# Tuning a minibinder against a Bacilli membrane protein

The target, a membrane protein from Bacilli or possibly one domain of it: MCSSEYIETHRHLFDNGATRFQKFKPNVDYQDGLVGDDLGNSFWLSTKDADIIQEIGKGNNRLYETLLGFDEGYLEDGPLYRLDVSPEVVSQKGVSIPSSNEKGANSWWRPGGRTYPGNMPEGVMKDISTKKGEHIWSIVN

The starting binder, 81 residues long: MSLVSFLKRLFREIYKELLPYALEQGISVKKFSLIHGQEFLDFLKRINKVIDDEELVEFIEEFEREVEEAEEEAEEEEEEQ

Folding the sequences together gives this model.
Amino acid sequence: MCSSEYIETHRHLFDNGATRFQKFKPNVDYQDGLVGDDLGNSFWLSTKDADIIQEIGKGNNRLYETLLGFDEGYLEDGPLYRLDVSPEVVSQKGVSIPSSNEKGANSWWRPGGRTYPGNMPEGVMKDISTKKGEHIWSIVN
Amino acid sequence: MSLVSFLKRLFREIYKELLPYALEQGISVKKFSLIHGQEFLDFLKRINKVIDDEELVEFIEEFEREVEEAEEEAEEEEEEQ
Repeated sequence: MCSSEYIETHRHLFDNGATRFQKFKPNVDYQDGLVGDDLGNSFWLSTKDADIIQEIGKGNNRLYETLLGFDEGYLEDGPLYRLDVSPEVVSQKGVSIPSSNEKGANSWWRPGGRTYPGNMPEGVMKDISTKKGEHIWSIVN
Repeated sequence: MSLVSFLKRLFREIYKELLPYALEQGISVKKFSLIHGQEFLDFLKRINKVIDDEELVEFIEEFEREVEEAEEEAEEEEEEQ
């Protein structure tokens, strides 16, 4: 699907950490204690990009939805949660480029690894705990 | 950084990253540029629906004129065949 050069360049976007925005508070969402889907896969932005999005969005959930690729209205008027993992966790767990086989992957014209329509680079991490220790969470206003 | 500055940077980054992929699939530079412009214009308009930003409105107007010019050039080339 993607050249090894593209994969390596994309992976380095996460050298300074990874960040995930989500609708639900991580501590109450899932019984098995993993962020994301039933297989433990979750989608993350580089922390650098996430900081920019948070600043630009200025608490506007409709704009966050558009930039992050959520359906319009998905967040309602509720909080948006932010999960951060350190560079050390990213290095330990690894980050991969979304493919057509992962939920949320987009392969049309694109090799994968960007949200639609917001076009933010993203990666997949596996087995990130919803409990403390592997991530820190906060509320985006 | 401002929203418009961010969007301009994003447009260029997507272009740079995706052009080689499009070429591998047999899509010409001109065709890719047109499609990318059209899709990005749609994205800009989606943002404009949810934010009130005068600078963004001005950017969209300029961007749309450029896309329309590219569409006219593509249409003229088809007619010349």

The target's site has two parts. Its helices present a largely hydrophobic surface, including I52, I56, L63 and L67, while its loops supply W108, W109, P111, R114 and the stretch from Y116 to M120. The binder meets this site mainly with its first two helices.

All structures and binding changes here are computed by a model, not measured. Each candidate mutates one binder residue and is compared with the baseline, the best design so far. A mutation carries forward only if it improves on that baseline.

## 1. E17Q

Is the binder worse after E17Q? Prediction: no, it binds about the same.

In helix 1, E17 forms a salt bridge with target R114 and a hydrogen bond with target Y6. Glutamine gives up both, but hydrogen-bonds to R114 and still rests against Y6. A neutral polar group appears to be enough here.

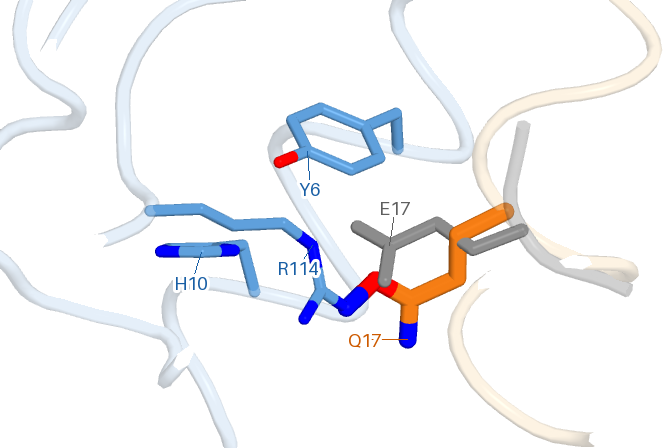
E17Q beside target Y6, H10 and R114, with the old side chain gray, the new one orange and target residues blue. In every panel, a dashed line is a polar contact in that particular model; a bond that most other predictions lack is treated as absent in the text.

## 2. I51T

After I51T, how well does the binder bind? Prediction: probably better than before.

In the loop after helix 2, isoleucine only grazes target L63, whereas threonine settles against it. Binder L18 also picks up target W109. The smaller, more polar side chain may fit this edge of the site more comfortably. I51T joins the baseline.

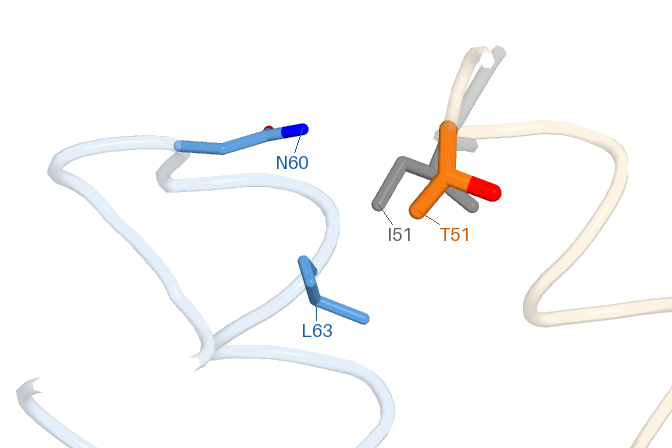
I51T with target N60 and L63.

## 3. F63L

Does F63L gain or lose affinity? Prediction: neither, affinity is unchanged.

Binder position 63 lies in helix 3, where neither phenylalanine nor leucine keeps contact with the target. Exchanging one hydrophobic residue for another away from the interface seems to matter little.

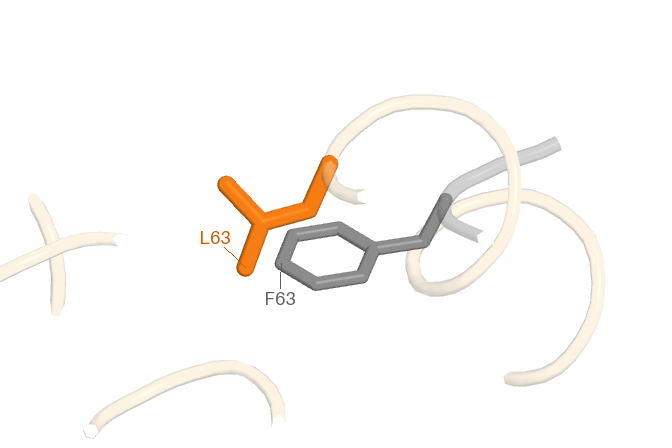
F63L, with no target residue close enough to draw.

## 4. Q25I

If built, would Q25I beat the baseline? Prediction: probably not, it would fall far short.

Q25, late in helix 1, hydrogen-bonds to the backbone of target W108. With isoleucine, the model cannot place the binder reliably, so there are no new contacts to read. A hydrophobic residue that branches close to its backbone may suit this spot poorly.

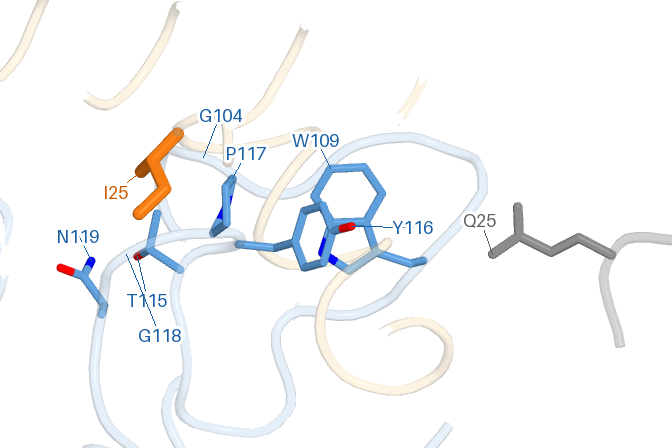
Q25I laid onto the earlier pose, near target G104, W109 and T115 through N119.

## 5. E24L

Is E24L deleterious to binding? Prediction: no, it is neutral.

Neither glutamate nor leucine at this helix 1 position has a lasting contact with the target. Contacts shift elsewhere, but the added hydrophobic surface finds no partner.

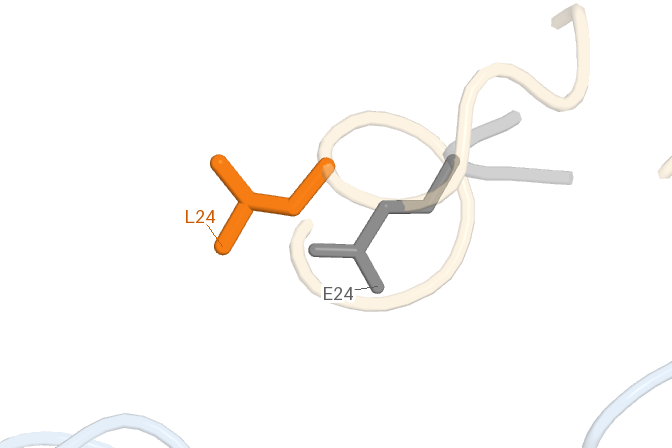
E24L, with no target residue within drawing range.

## 6. V50T

What is the net effect of V50T on binding? Prediction: essentially none.

At the end of helix 2, V50 lies against target R62 and L63, and its backbone hydrogen-bonds to target N60. Threonine keeps all of this. It has nearly the shape of valine, which probably explains why its hydroxyl is tolerated.

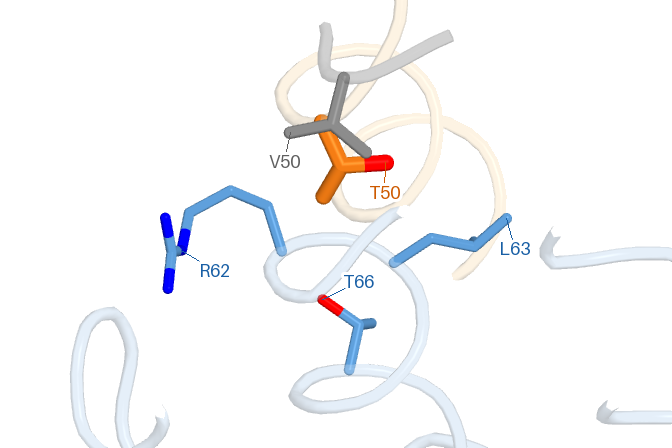
V50T with target R62, L63 and T66.

## 7. Q25E

Does Q25E make a worse binder than the baseline? Prediction: no, it binds about the same.

Glutamate loses the hydrogen bond to the backbone of target W108 and forms no stable replacement. That bond therefore looks dispensable, and its loss alone is unlikely to explain Q25I. What glutamate preserves is a flexible, polar, helix-friendly side chain.

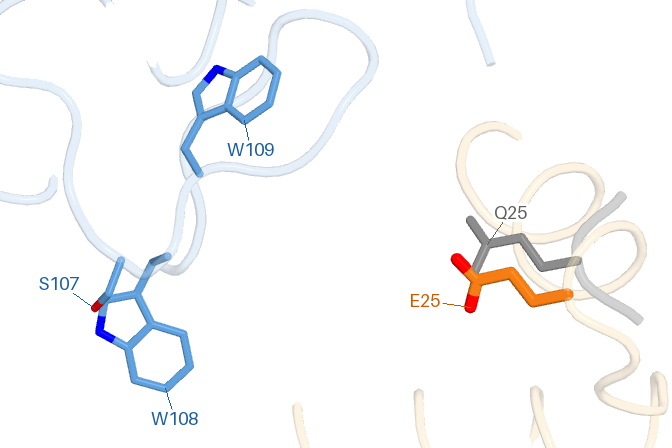
Q25E with target S107, W108 and W109.

## 8. R9L

How well does the binder bind after R9L? Prediction: probably about as well as before.

From helix 1, R9 just brushes target D49 and I52, and leucine makes no consistent contact. The arginine seems to contribute little in this baseline, despite the nearby acid.

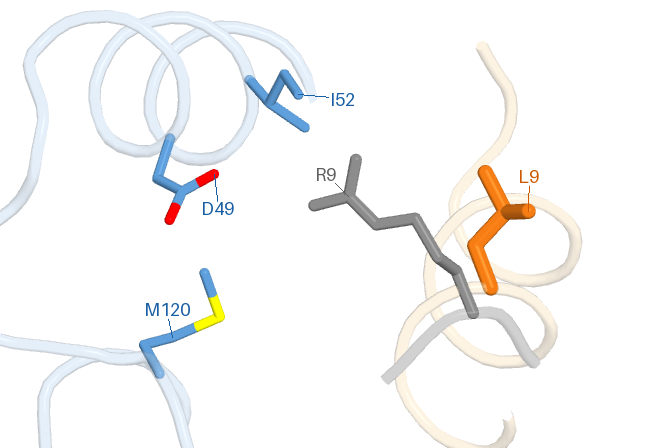
R9L with target D49, I52 and M120.

## 9. R9E

Is affinity gained or lost with R9E? Prediction: neither, it holds level.

Glutamate also gives up arginine's light touch on target D49 and I52. Reversing a charge near D49 could cause repulsion, but the new side chain apparently stays clear.

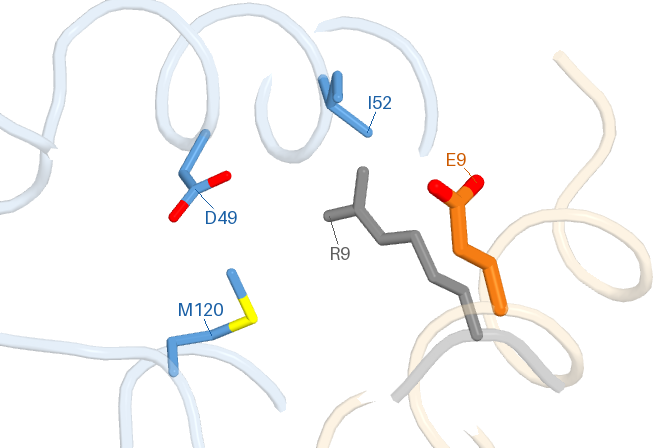
R9E with target D49, I52 and M120.

## 10. E13I

Would an E13I variant outperform the baseline? Prediction: probably not, they would be even.

E13, in helix 1, has no regular partner on the target, and isoleucine only skims target R114. Elsewhere, binder F6 gains target I53 while binder L18 loses target W109, with no evident overall benefit.

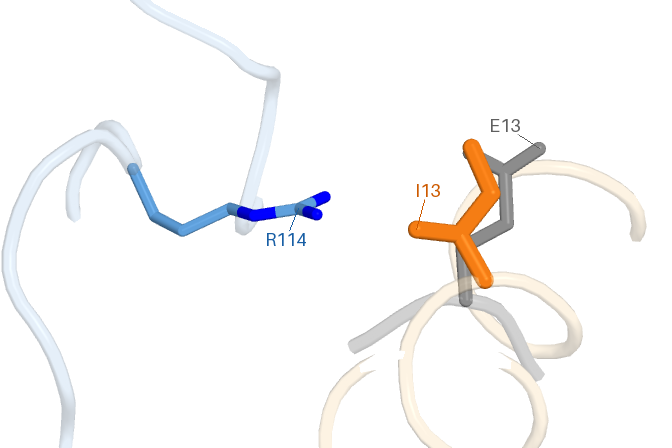
E13I with target R114.

## 11. Y21L

Does Y21L harm binding? Prediction: no, it is advantageous.

In helix 1, Y21 leans on target R110. Leucine instead nestles among target S3, Y6 and P111, and binder L18 trades target W109 for Y6. Further along, binder M1 and F6 pick up target I52 and I53.

Binder E17 loses its bonds to target Y6 and R114, yet the prediction improves. The compact leucine plausibly lets the helix seat better against the tyrosine and proline rings. The baseline becomes Y21L/I51T.

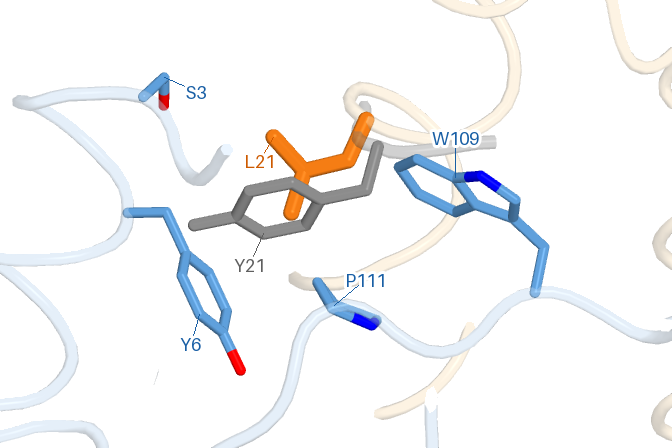
Y21L with target S3, Y6, W109 and P111, the old binder laid onto the new pose.

## 12. F40Q

What does F40Q do to binding overall? Prediction: it has no net effect.

F40, in helix 2, makes only glancing contact with target G118, and glutamine lets go of it. The aromatic ring appears to add little to the interface.

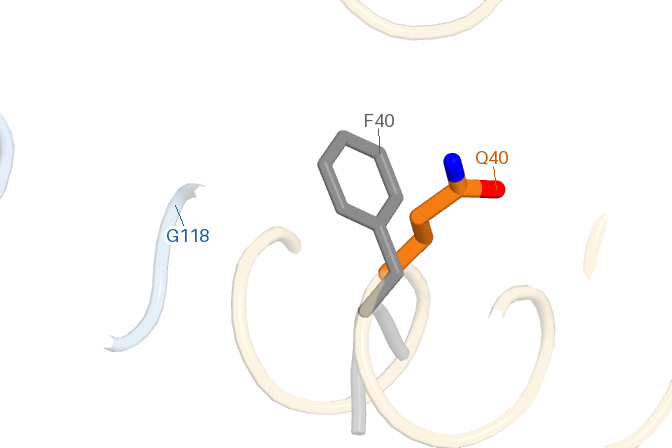
F40Q with target G118.

## 13. S2V

Is the binder worse with S2V? Prediction: yes, it binds worse.

Just ahead of helix 1, serine scarcely reaches target I56, while valine packs against it. That added hydrophobic contact does not explain the decline. Serine often caps the start of a helix, a role valine cannot fill, and binder L18 also loses target Y6.

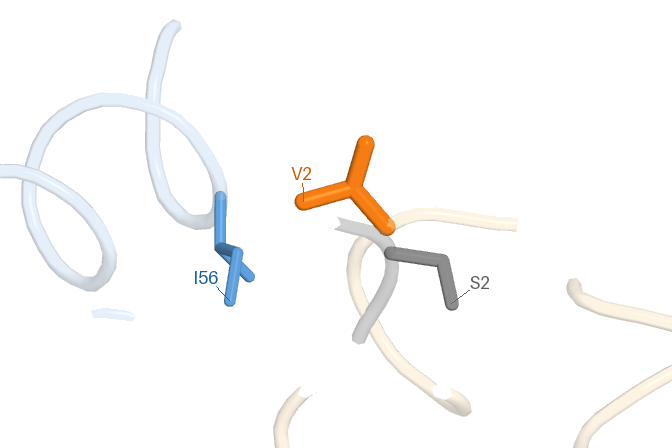
S2V with target I56.

## 14. I47V

How does binding fare after I47V? Prediction: it is probably about as good as before.

In helix 2, I47 sits against target L67. Valine, one carbon shorter, only lightly touches target L63, T66 and L67. This contact seems to tolerate some slack.

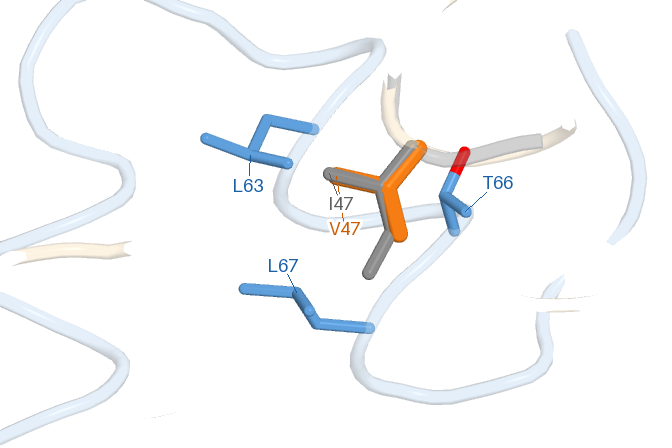
I47V with target L63, T66 and L67.

## 15. Q25V

Does Q25V raise or lower affinity? Prediction: it lowers affinity sharply.

In the current baseline, Q25 merely grazes target W109, yet valine leaves the model without a trustworthy binding arrangement. Valine and isoleucine are both hydrophobic and beta-branched, unlike the tolerated glutamate. They may disturb the end of helix 1 or its fit beside the target loop.

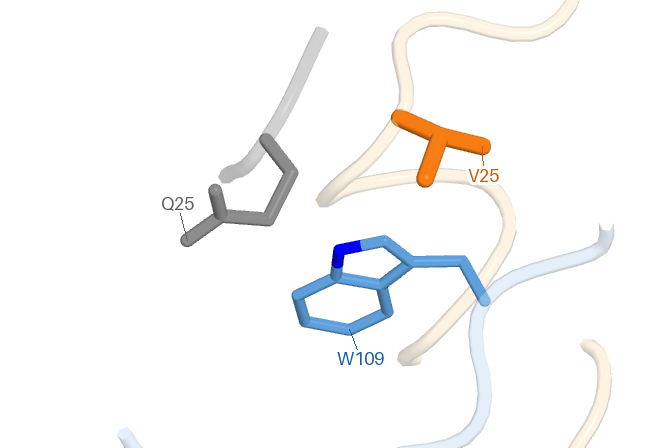
Q25V laid onto the earlier pose, beside target W109.

## 16. V50A

Would V50A, once made, beat the baseline? Prediction: probably not, it would trail by a wide margin.

Alanine retains the backbone bond to target N60 and still touches target R62 and L63. However, binder M1 and F6 lose target I52 and I53. Since threonine was tolerated, a valine-sized side chain may be needed to fill this space and hold the binder in position.

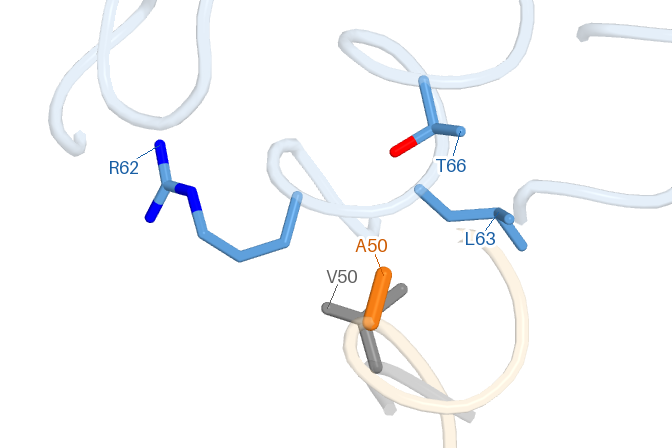
V50A with target R62, L63 and T66.

## 17. E39N

Is E39N detrimental to binding? Prediction: yes, it is.

From helix 2, E39 lies against target W108 and Y116. The shorter asparagine only brushes target N106 and W109, and binder M1, L3 and F6 lose contacts with the target's isoleucines. Glutamate's reach may be what counts, though this mutation also removes its charge.

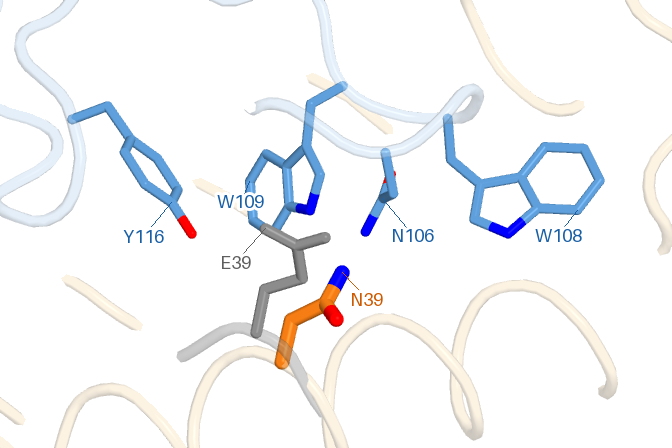
E39N with target N106, W108, W109 and Y116.

## 18. L3F

What is the net result of L3F? Prediction: a large loss in binding.

At the start of helix 1, L3 meets target I56. Phenylalanine keeps that contact and reaches target L63 too, but binder M1 and F6 lose target I52 and I53. The larger ring may push its neighbors out of place.

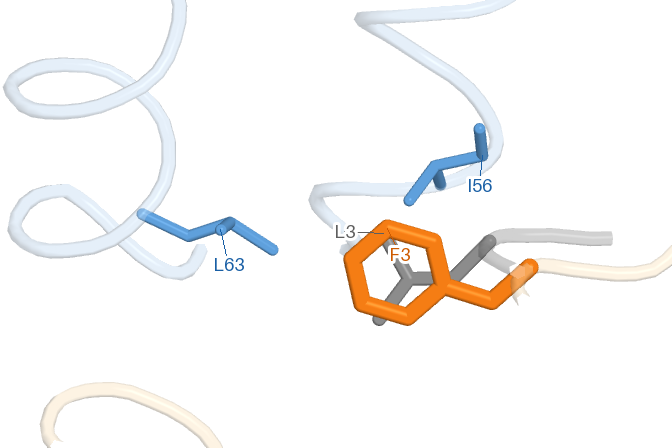
L3F with target I56 and L63.

## The final design

The best design is Y21L/I51T, predicted with a confident interface and far better binding than the starting binder.

Its sequence: MSLVSFLKRLFREIYKELLPLALEQGISVKKFSLIHGQEFLDFLKRINKVTDDEELVEFIEEFEREVEEAEEEAEEEEEEQ

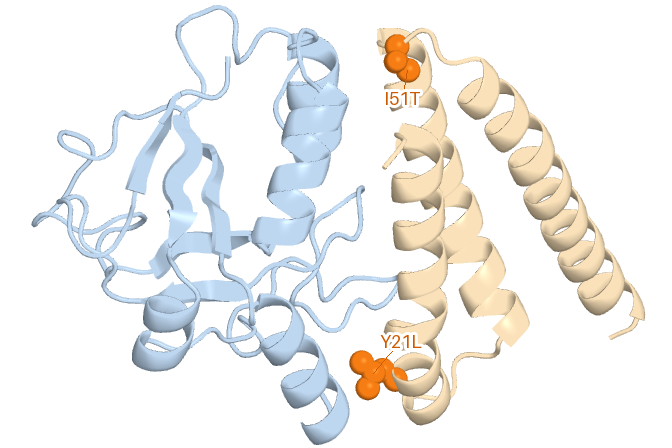
The final complex, with the target pale blue, the binder pale orange and the Y21L/I51T side chains as orange spheres.

## What this target wants

The predictions favor well-fitted hydrophobic side chains on the target's helices. Binder M1, L3 and F6 cover target I52, I53 and I56, and binder I47 meets target L67. Position 50 takes valine or threonine against target R62 and L63, while position 51 does better with threonine than isoleucine.

Across the rest of the site, the model prefers leucine to tyrosine at binder position 21, joining L18 against target Y6 and P111. It favors the longer glutamate over asparagine at position 39, against target W108 and Y116. Binder I27, I35, H36 and F43 also cover the target's loops, though they were never mutated. Position 25 is best kept flexible and polar, as glutamine or glutamate.

The changes predicted to hurt are isoleucine or valine at binder position 25, phenylalanine at 3, alanine at 50, asparagine at 39 and valine at 2. The tested charge changes at 9, 13, 17 and 24 make little computed difference, suggesting that shape matters more here than any one salt bridge.